Recognition of flagellar FliJ by a nanobody

The starting design is a 120-residue nanobody (VHH) that sits against the helices of its target, the flagellar protein FliJ from Pseudomonadota. Every structure and every effect on binding described here comes from computation, not from experiment.

Target sequence: MNELPERRVLLARMEVAQAETQRHLGIIERQIAARAERLTITDRAKRRHHGRGASNWTNADERLFQEHVAELTLARRVEIDALTRKLERQDQAIAEFRSRQHAYAAWRSAAEAPGSSGCERNVRTLGADEEGSPV

Starting design: EVQLVESGGGLVQPGGSLTLSCAASGSTIRYKIMAWYRQAPGKKRELVAGITRDGNTNYMDSVKGRFTISRDNAKNSVYLQMNSLRAEDTAVYYCAASNGLSPFGPPDYWGQGTLVTVSS

Structure prediction before any mutation:
């Protein structure tokens, strides 16, 4: 349905703000993963005995990596939690805004329909449905 | 703030199957890590399975191949399919949610739990 240009601008601003929040969380996630990987590689090197070829990433490496991720995530939980909660609020606000746009568009389509079964609440055929609105 | 409600627990014979459901309300689970924990009498609560926001899963060793965690963000729900149940699987099962980035960190939200009894 058609929507007012101002509503499109407002929705676009909300979506940009959410994308910025997602990008911020993604940066933190990558920083943690990169550091966890480096710590895991360092631990491998300390445990790697000379003369053995480096193998691929093992199940033990993956477990150690996930332990490092958990530690680093815990150290930054206040920041991560705040961003995650912000994403949830932004998601809800966007959903509510879109819901109001659909309701508005549906109302406009019914009001623009020429006298068909629209506005069953207070509608008469030609022009009598308009008014009576208390506010 | 998310509220979690588990269902689907009950009494089952060894080798049987159950599906646990976790319905979330108050907030979307889309950006959360979701997990199932269990606590047998006299034992500490332990992580059974986790699922990241991107759908990556992890399982404790004793349930791998038998249990499957899944999420349905559109229904705001998480599931645990439990197959080939054993007496050792008897516990209260809890749905949990976390705002963190790892299923191995402490959860932020807990459900009330649902009892699963595997009776030989």
């Amino acid at each position: 349905m058609n929507e007012l240009p101002e509503r499109r601008v407002l929705l676009a601003r909300m979506e940009v703000a959410q994308a910025e929040t997602q990008r911020h969380l993604g940066i933190i996630e990558r920083q943690i993963a990169a550091r966890a990987e480096r710590l895991t590689i360092t631990d491998r090197a300390k445990r790697r005995h000379h003369g053995r070829g480096a193998s691929n990433w093992t199940n033990a490496d993956e477990r150690l990596f996930q332990e490092h991720v958990a530690e680093l995530t815990l150290a930054r939980r206040v920041e991560i939690d705040a961003l995650t909660r912000k994403l949830e609020r932004q998601d809800q606000a966007i959903a509510e805004f879109r819901s109001r746009q659909h309701a508005y568009a549906a109302w406009r389509s019914a009001a623009e329909a020429p006298g068909s079964s629209g506005c069953e609440r207070n509608v008469r055929t030609l022009g009598a449905d308009e008014e009576g609105s208390p506010v | 703030e998310v509220q979690l409600v588990e269902s689907g627990g009950g009494l089952v014979q060894p080798g049987g199957s159950l599906t646990l459901s976790c319905a979330a309300s108050g907030s979307t689970i889309r950006y959360k890590i979701m997990a199932w924990y269990r606590q047998a009498p006299g034992k500490k609560r332990e992580l059974v399975a986790g699922i990241t926001r991107d759908g990556n899963t992890n399982y404790m060793d004793s349930v791998k191949g038998r249990f499957t965690i899944s999420r349905d963000n559109a229904k705001n729900s998480v599931y645990l399919q439990m197959n080939s149940l054993r007496a050792e699987d008897t516990a209260v099962y809890y749905c949990a949610a976390s705002n963190g980035l790892s299923p191995f960190g402490p959860p932020d939200y807990w459900g009330q739990g649902t009892l699963v009894t595997v009776s030989s």

Residues are numbered sequentially along each chain, not by an antibody scheme. In the binder's CDR1 loop, Ser27, Thr28, Arg30, Tyr31 and Lys32 gather around the target's acidic Glu88 and Asp91. CDR2 lies beside target Leu25 and Glu29. CDR3 runs along the target from Gln66 to Thr84, with its Asp108 forming a salt bridge to target Arg77.

1. The first design has histidine in place of Tyr31, a CDR1 residue that hydrogen-bonds to target Gln18 and Asp91 and rests against target Leu87, Glu88 and Asp91. It is predicted to bind far more weakly than the starting design, which remains the running best. No reliable pose emerges. The shorter histidine probably cannot combine the reach of tyrosine's hydroxyl with the packing of its ring.

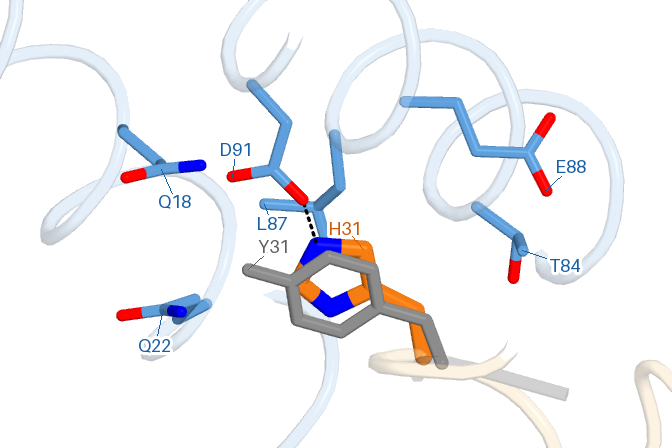
Histidine (orange) in place of Tyr31 (gray), with target residues in blue, including Gln18, Leu87, Glu88 and Asp91. Only one of the repeated predictions is pictured each time, with dashes for its possible hydrogen bonds; the text counts only contacts that most of the models share.

2. This design has glutamine in place of Asn99 in CDR3. The asparagine lies against target Asp81 and Thr84, with a hydrogen bond to the former and a backbone hydrogen bond to the latter. The design ranks worse and is set aside. Its placement is uncertain, but the extra methylene may push the amide beyond the position that suits target Asp81.

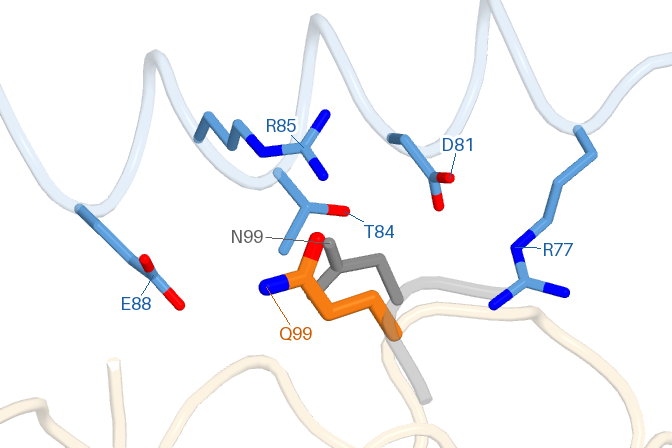
Glutamine in place of Asn99, with target residues including Asp81 and Thr84.

3. The edit is tyrosine in place of Thr28, a CDR1 residue in contact with target Glu88. A large predicted loss follows, and threonine stays. The model finds no dependable arrangement for the complex; a bulky ring may be hard to accommodate where this loop meets the helix.

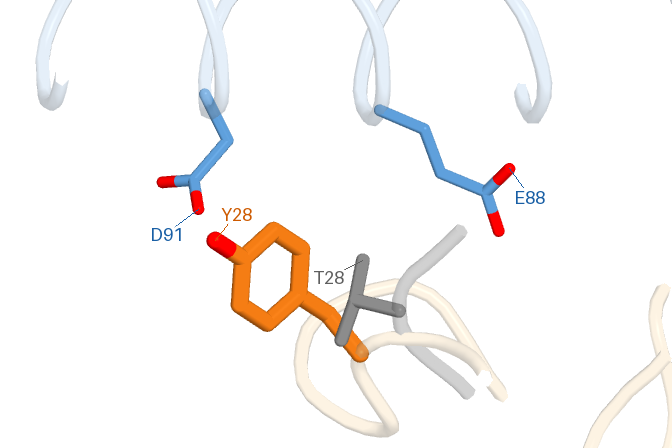
Tyrosine in place of Thr28, with target Glu88 and Asp91.

4. Next comes aspartate in place of Ser98, a CDR3 residue that only grazes target Arg77. The design is expected to be a much weaker binder and is dropped. Although aspartate could in principle pair with arginine, no trustworthy pose supports such a bridge. The added charge may instead disturb the loop or compete with the binder's Asp108.

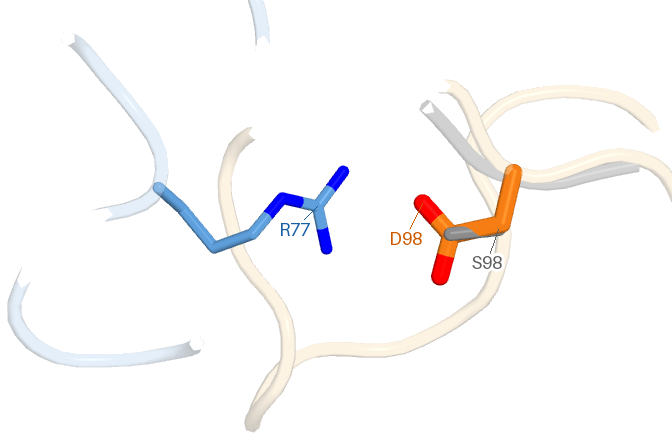
Aspartate in place of Ser98, overlaid on the earlier pose, with target Arg77.

5. In CDR2, this design carries histidine in place of Asp54, whose negative charge lies close to that of target Glu29. The modelled interface improves, and the design becomes the running best. His54 hydrogen-bonds to the same glutamate, so the gain plausibly comes from exchanging a repulsion for a favorable polar contact.

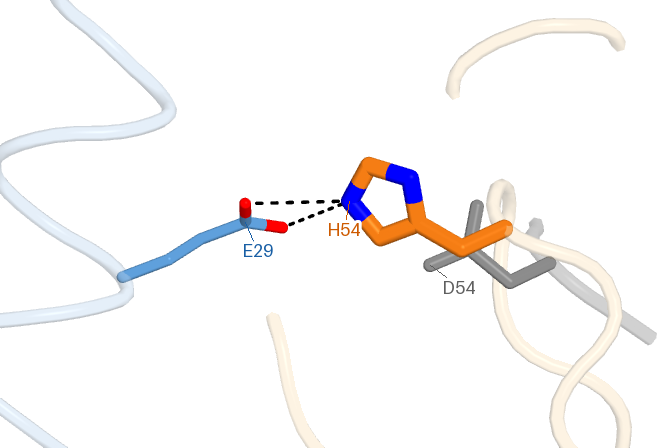
Histidine in place of Asp54, with target Glu29.

6. With His54 carried forward, the edit is leucine in place of Tyr31, the CDR1 ring that links target Gln18 to the patch around target Asp91. The design ranks far worse, so tyrosine is retained. The nanobody adopts a different pose, in which Leu31 has no lasting contact with the target. Hydrophobic bulk alone seems insufficient here, since leucine offers neither a flat ring nor a hydroxyl.

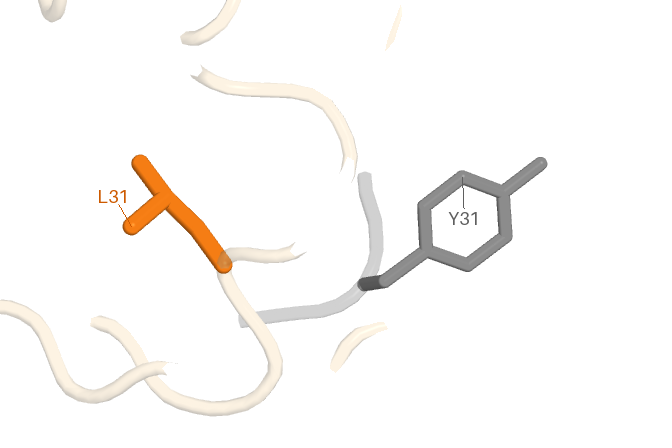
Leucine in place of Tyr31, with the earlier binder overlaid on this design's pose.

7. Histidine in place of Tyr31 is now tried alongside His54, again removing the hydroxyl that bonds to target Gln18 and Asp91. The predicted loss is large, and the running best stands. No pose can be assigned with confidence. Taken with the leucine result, this suggests that the site needs tyrosine's particular combination of length, ring surface and hydrogen bonding.

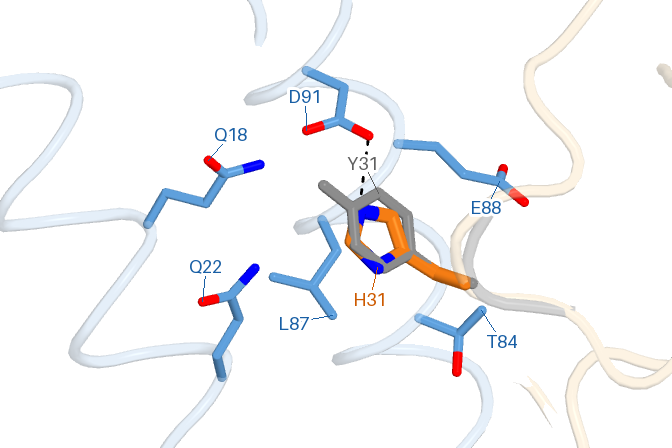
Histidine in place of Tyr31, with target residues including Gln18, Leu87, Glu88 and Asp91.

8. This design has asparagine in place of Ser102, a CDR3 residue nestled against target Val69 and Ala70. The modelled interface deteriorates sharply, and the edit is discarded. The new contacts cannot be read reliably, but so close an approach to the helix may leave room only for a small side chain.

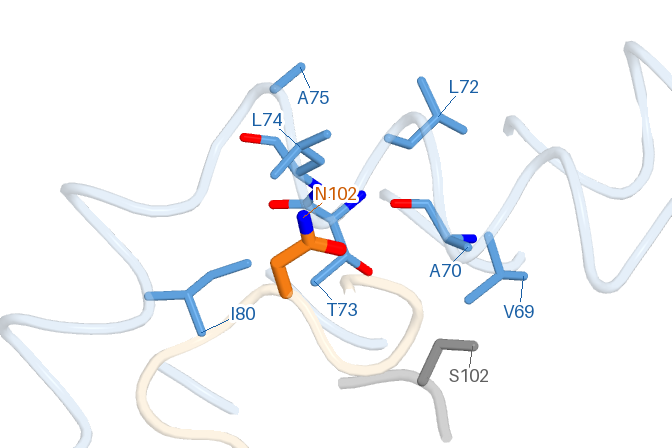
Asparagine in place of Ser102, overlaid on the earlier pose, with target residues including Val69, Ala70 and Thr73.

9. At the end of CDR3, the edit is aspartate in place of Tyr109, which hydrogen-bonds to target Arg85 in the running best. The design is predicted to bind more weakly and is not kept. Asp109 makes no persistent target contact, and binder Asn99 loses its packing against target Asp81. Aspartate is probably too short to reach the arginine, despite its complementary charge.

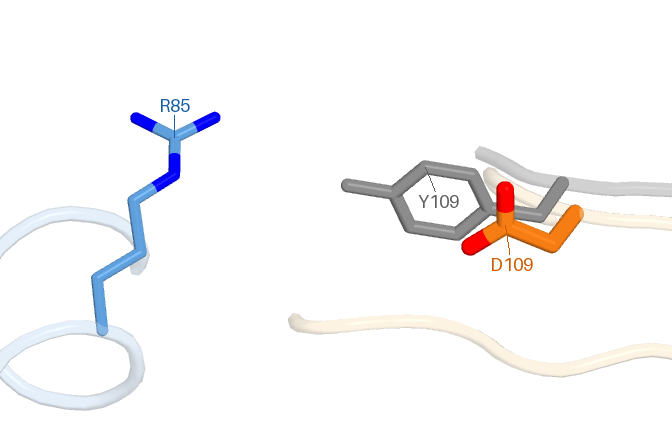
Aspartate in place of Tyr109, with target Arg85.

10. The next design has phenylalanine in place of Leu101, a CDR3 residue that leans on target Glu29, Thr73 and Ile80. It is expected to be a stronger binder and becomes the running best. Phe101 meets target Leu25, Glu29, Ile32 and Ile80, and the larger ring probably fills this mostly hydrophobic space between helices more completely. Binder Ser102 also gains hydrogen bonds to the backbone and side chain of target Gln66. Against this, binder Asp108 approaches the like charge of target Asp81, binder Tyr31 stops packing against target Glu88, and binder Arg53 loses both its contact with target Leu25 and a salt bridge to target Glu29.

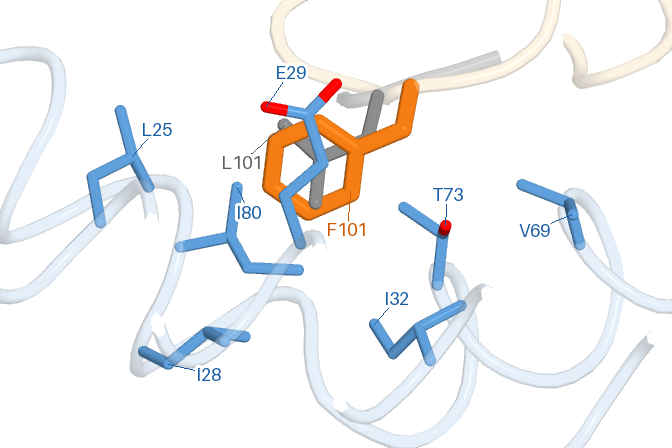
Phenylalanine in place of Leu101, with target residues including Leu25, Glu29, Ile32, Thr73 and Ile80.

11. The same position now takes histidine in place of Phe101, whose ring lies among target Leu25, Glu29, Ile32 and Ile80. This design ranks far worse, and phenylalanine stays. The binding geometry is unresolved. Because the site accepts leucine and prefers phenylalanine, it seems to require nonpolar surface, which the polar imidazole supplies poorly.

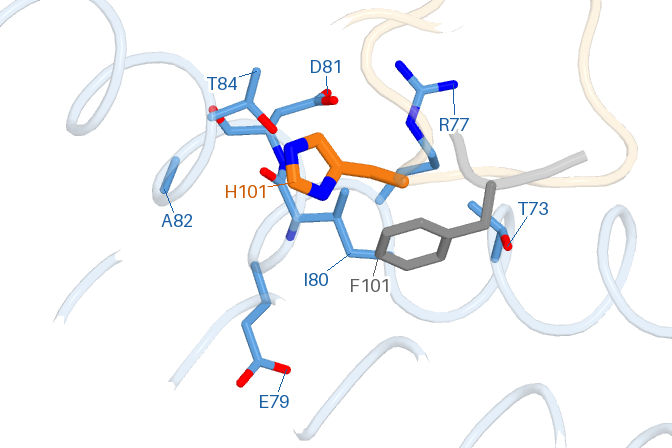
Histidine in place of Phe101, overlaid on the earlier pose, with target residues including Thr73, Arg77 and Ile80.

12. The edit is aspartate in place of Asn56, a CDR2 residue without a regular partner on the target. Predicted binding is essentially unchanged, and the edit is not carried forward. Asp56 likewise finds no partner, although binder Tyr31 regains its packing against target Glu88. The position probably lies too far from the interface for its charge to matter.

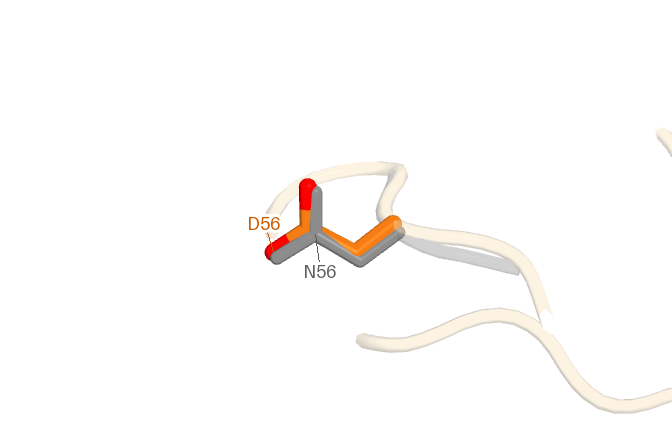
Aspartate in place of Asn56, with no target residue near enough to be drawn.

13. In CDR1, this design has arginine in place of Ser27, which only brushes target Glu88 in the running best. It ranks about the same, so serine remains. Arg27 forms a salt bridge with that glutamate but also lies against the like-charged target Arg85, while binder Asp108 is no longer close to target Asp81. The favorable and unfavorable electrostatic changes may roughly cancel.

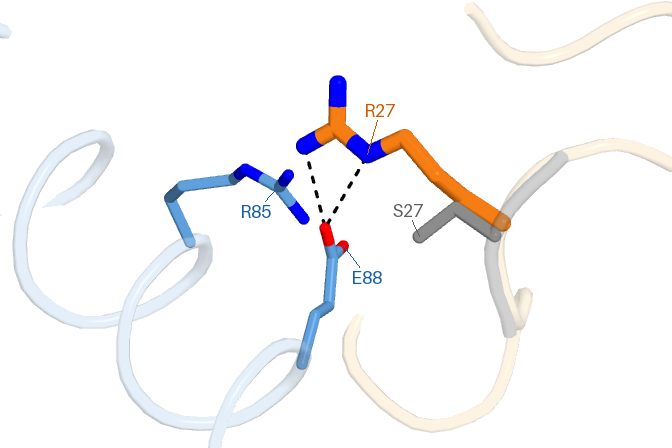
Arginine in place of Ser27, with target Arg85 and Glu88.

14. Next is leucine in place of Pro103, a CDR3 residue in marginal contact with target Gln66. The modelled interface holds level, and the running best is unchanged. Leu103 touches the glutamine just as lightly, suggesting that its added bulk finds little to cover.

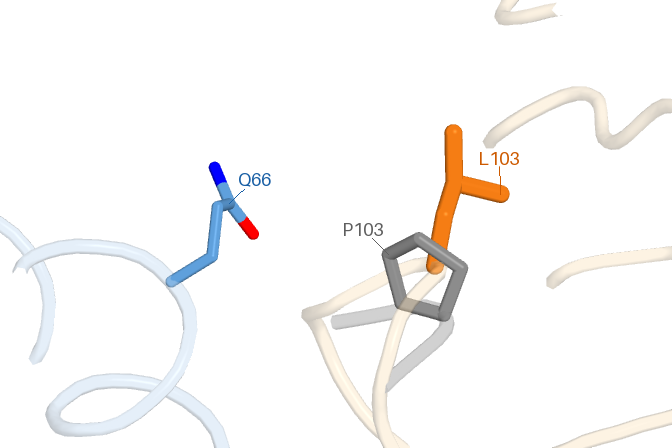
Leucine in place of Pro103, with target Gln66.

15. This design carries leucine in place of Ile33, a CDR1 residue with no sustained target contact. It is predicted to bind more tightly and becomes the running best. Leu33 does not engage the target either, so its own contacts do not explain the gain. Elsewhere, binder Tyr31 again meets target Glu88, and binder Arg53 recovers its contact with target Leu25 and its salt bridge to target Glu29. The altered branching may help the neighboring loops settle into place.

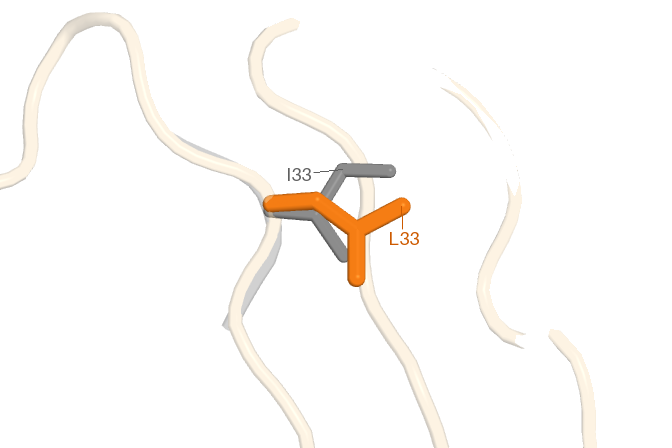
Leucine in place of Ile33, with no target residue near enough to be drawn.

16. With Leu33 retained, the edit is glutamate in place of Pro106, a CDR3 residue resting on target Leu74. There is no clear predicted gain or loss, and proline stays. Glu106 keeps no stable contact with the target, which suggests that the proline's packing contributes little.

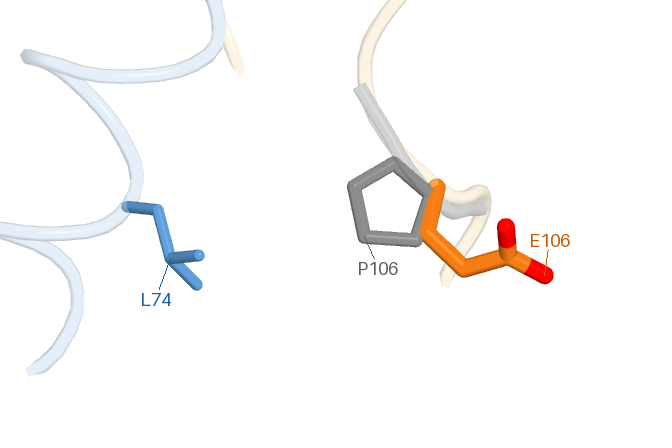
Glutamate in place of Pro106, with target Leu74.

17. This design has alanine in place of Phe104, a CDR3 ring lying across target Arg63, Gln66 and Glu67. It ranks level with the running best and is not adopted. Ala104 still touches target Gln66 and Glu67, binder Ser102 gains packing against target Gln66, and binder Pro106 leaves target Leu74. A large hydrophobic ring apparently adds little on this polar stretch of helix.

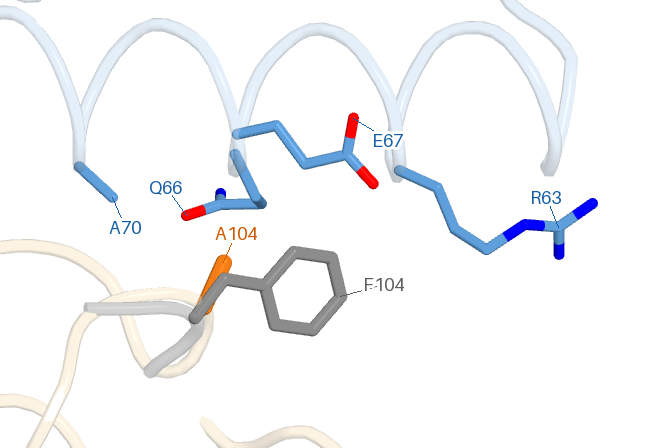
Alanine in place of Phe104, with target Arg63, Gln66, Glu67 and Ala70.

The best design overall is design 15, which combines leucine in place of Ile33, histidine in place of Asp54 and phenylalanine in place of Leu101. It ranks far better than the starting design, and its interface is predicted with confidence.

Final design: EVQLVESGGGLVQPGGSLTLSCAASGSTIRYKLMAWYRQAPGKKRELVAGITRHGNTNYMDSVKGRFTISRDNAKNSVYLQMNSLRAEDTAVYYCAASNGFSPFGPPDYWGQGTLVTVSS

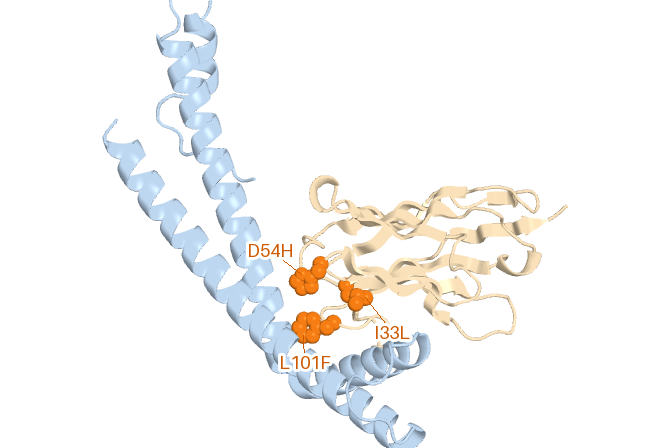
The whole final complex, with the target in pale blue, the binder in pale orange and the side chains that differ from the start as orange spheres.

The predictions favor a binder anchored on FliJ by Tyr31 and Phe101. Position 31 calls for tyrosine, which bonds to target Gln18 and Asp91 while lying against target Leu87 and Glu88. Position 101 calls for a large nonpolar side chain against target Leu25, Ile32 and Ile80. Facing target Glu29, a hydrogen-bonding partner such as His54 is preferred to an acid, and Leu33 appears to help indirectly.

The models also favor keeping the binder's compact Thr28, Ser98, Asn99 and Ser102, along with the long reach of Tyr109. Its Arg30, Lys32, Arg53 and Asp108 pair with opposite charges on the target, although no edit tests their importance. Binder positions 27, 56, 103, 104 and 106 tolerate the replacements tried, without predicted benefit. On this evidence, the changes to avoid in the binder are histidine at either anchor, leucine at 31, larger side chains at 28, 99 or 102, and aspartate at 54, 98 or 109.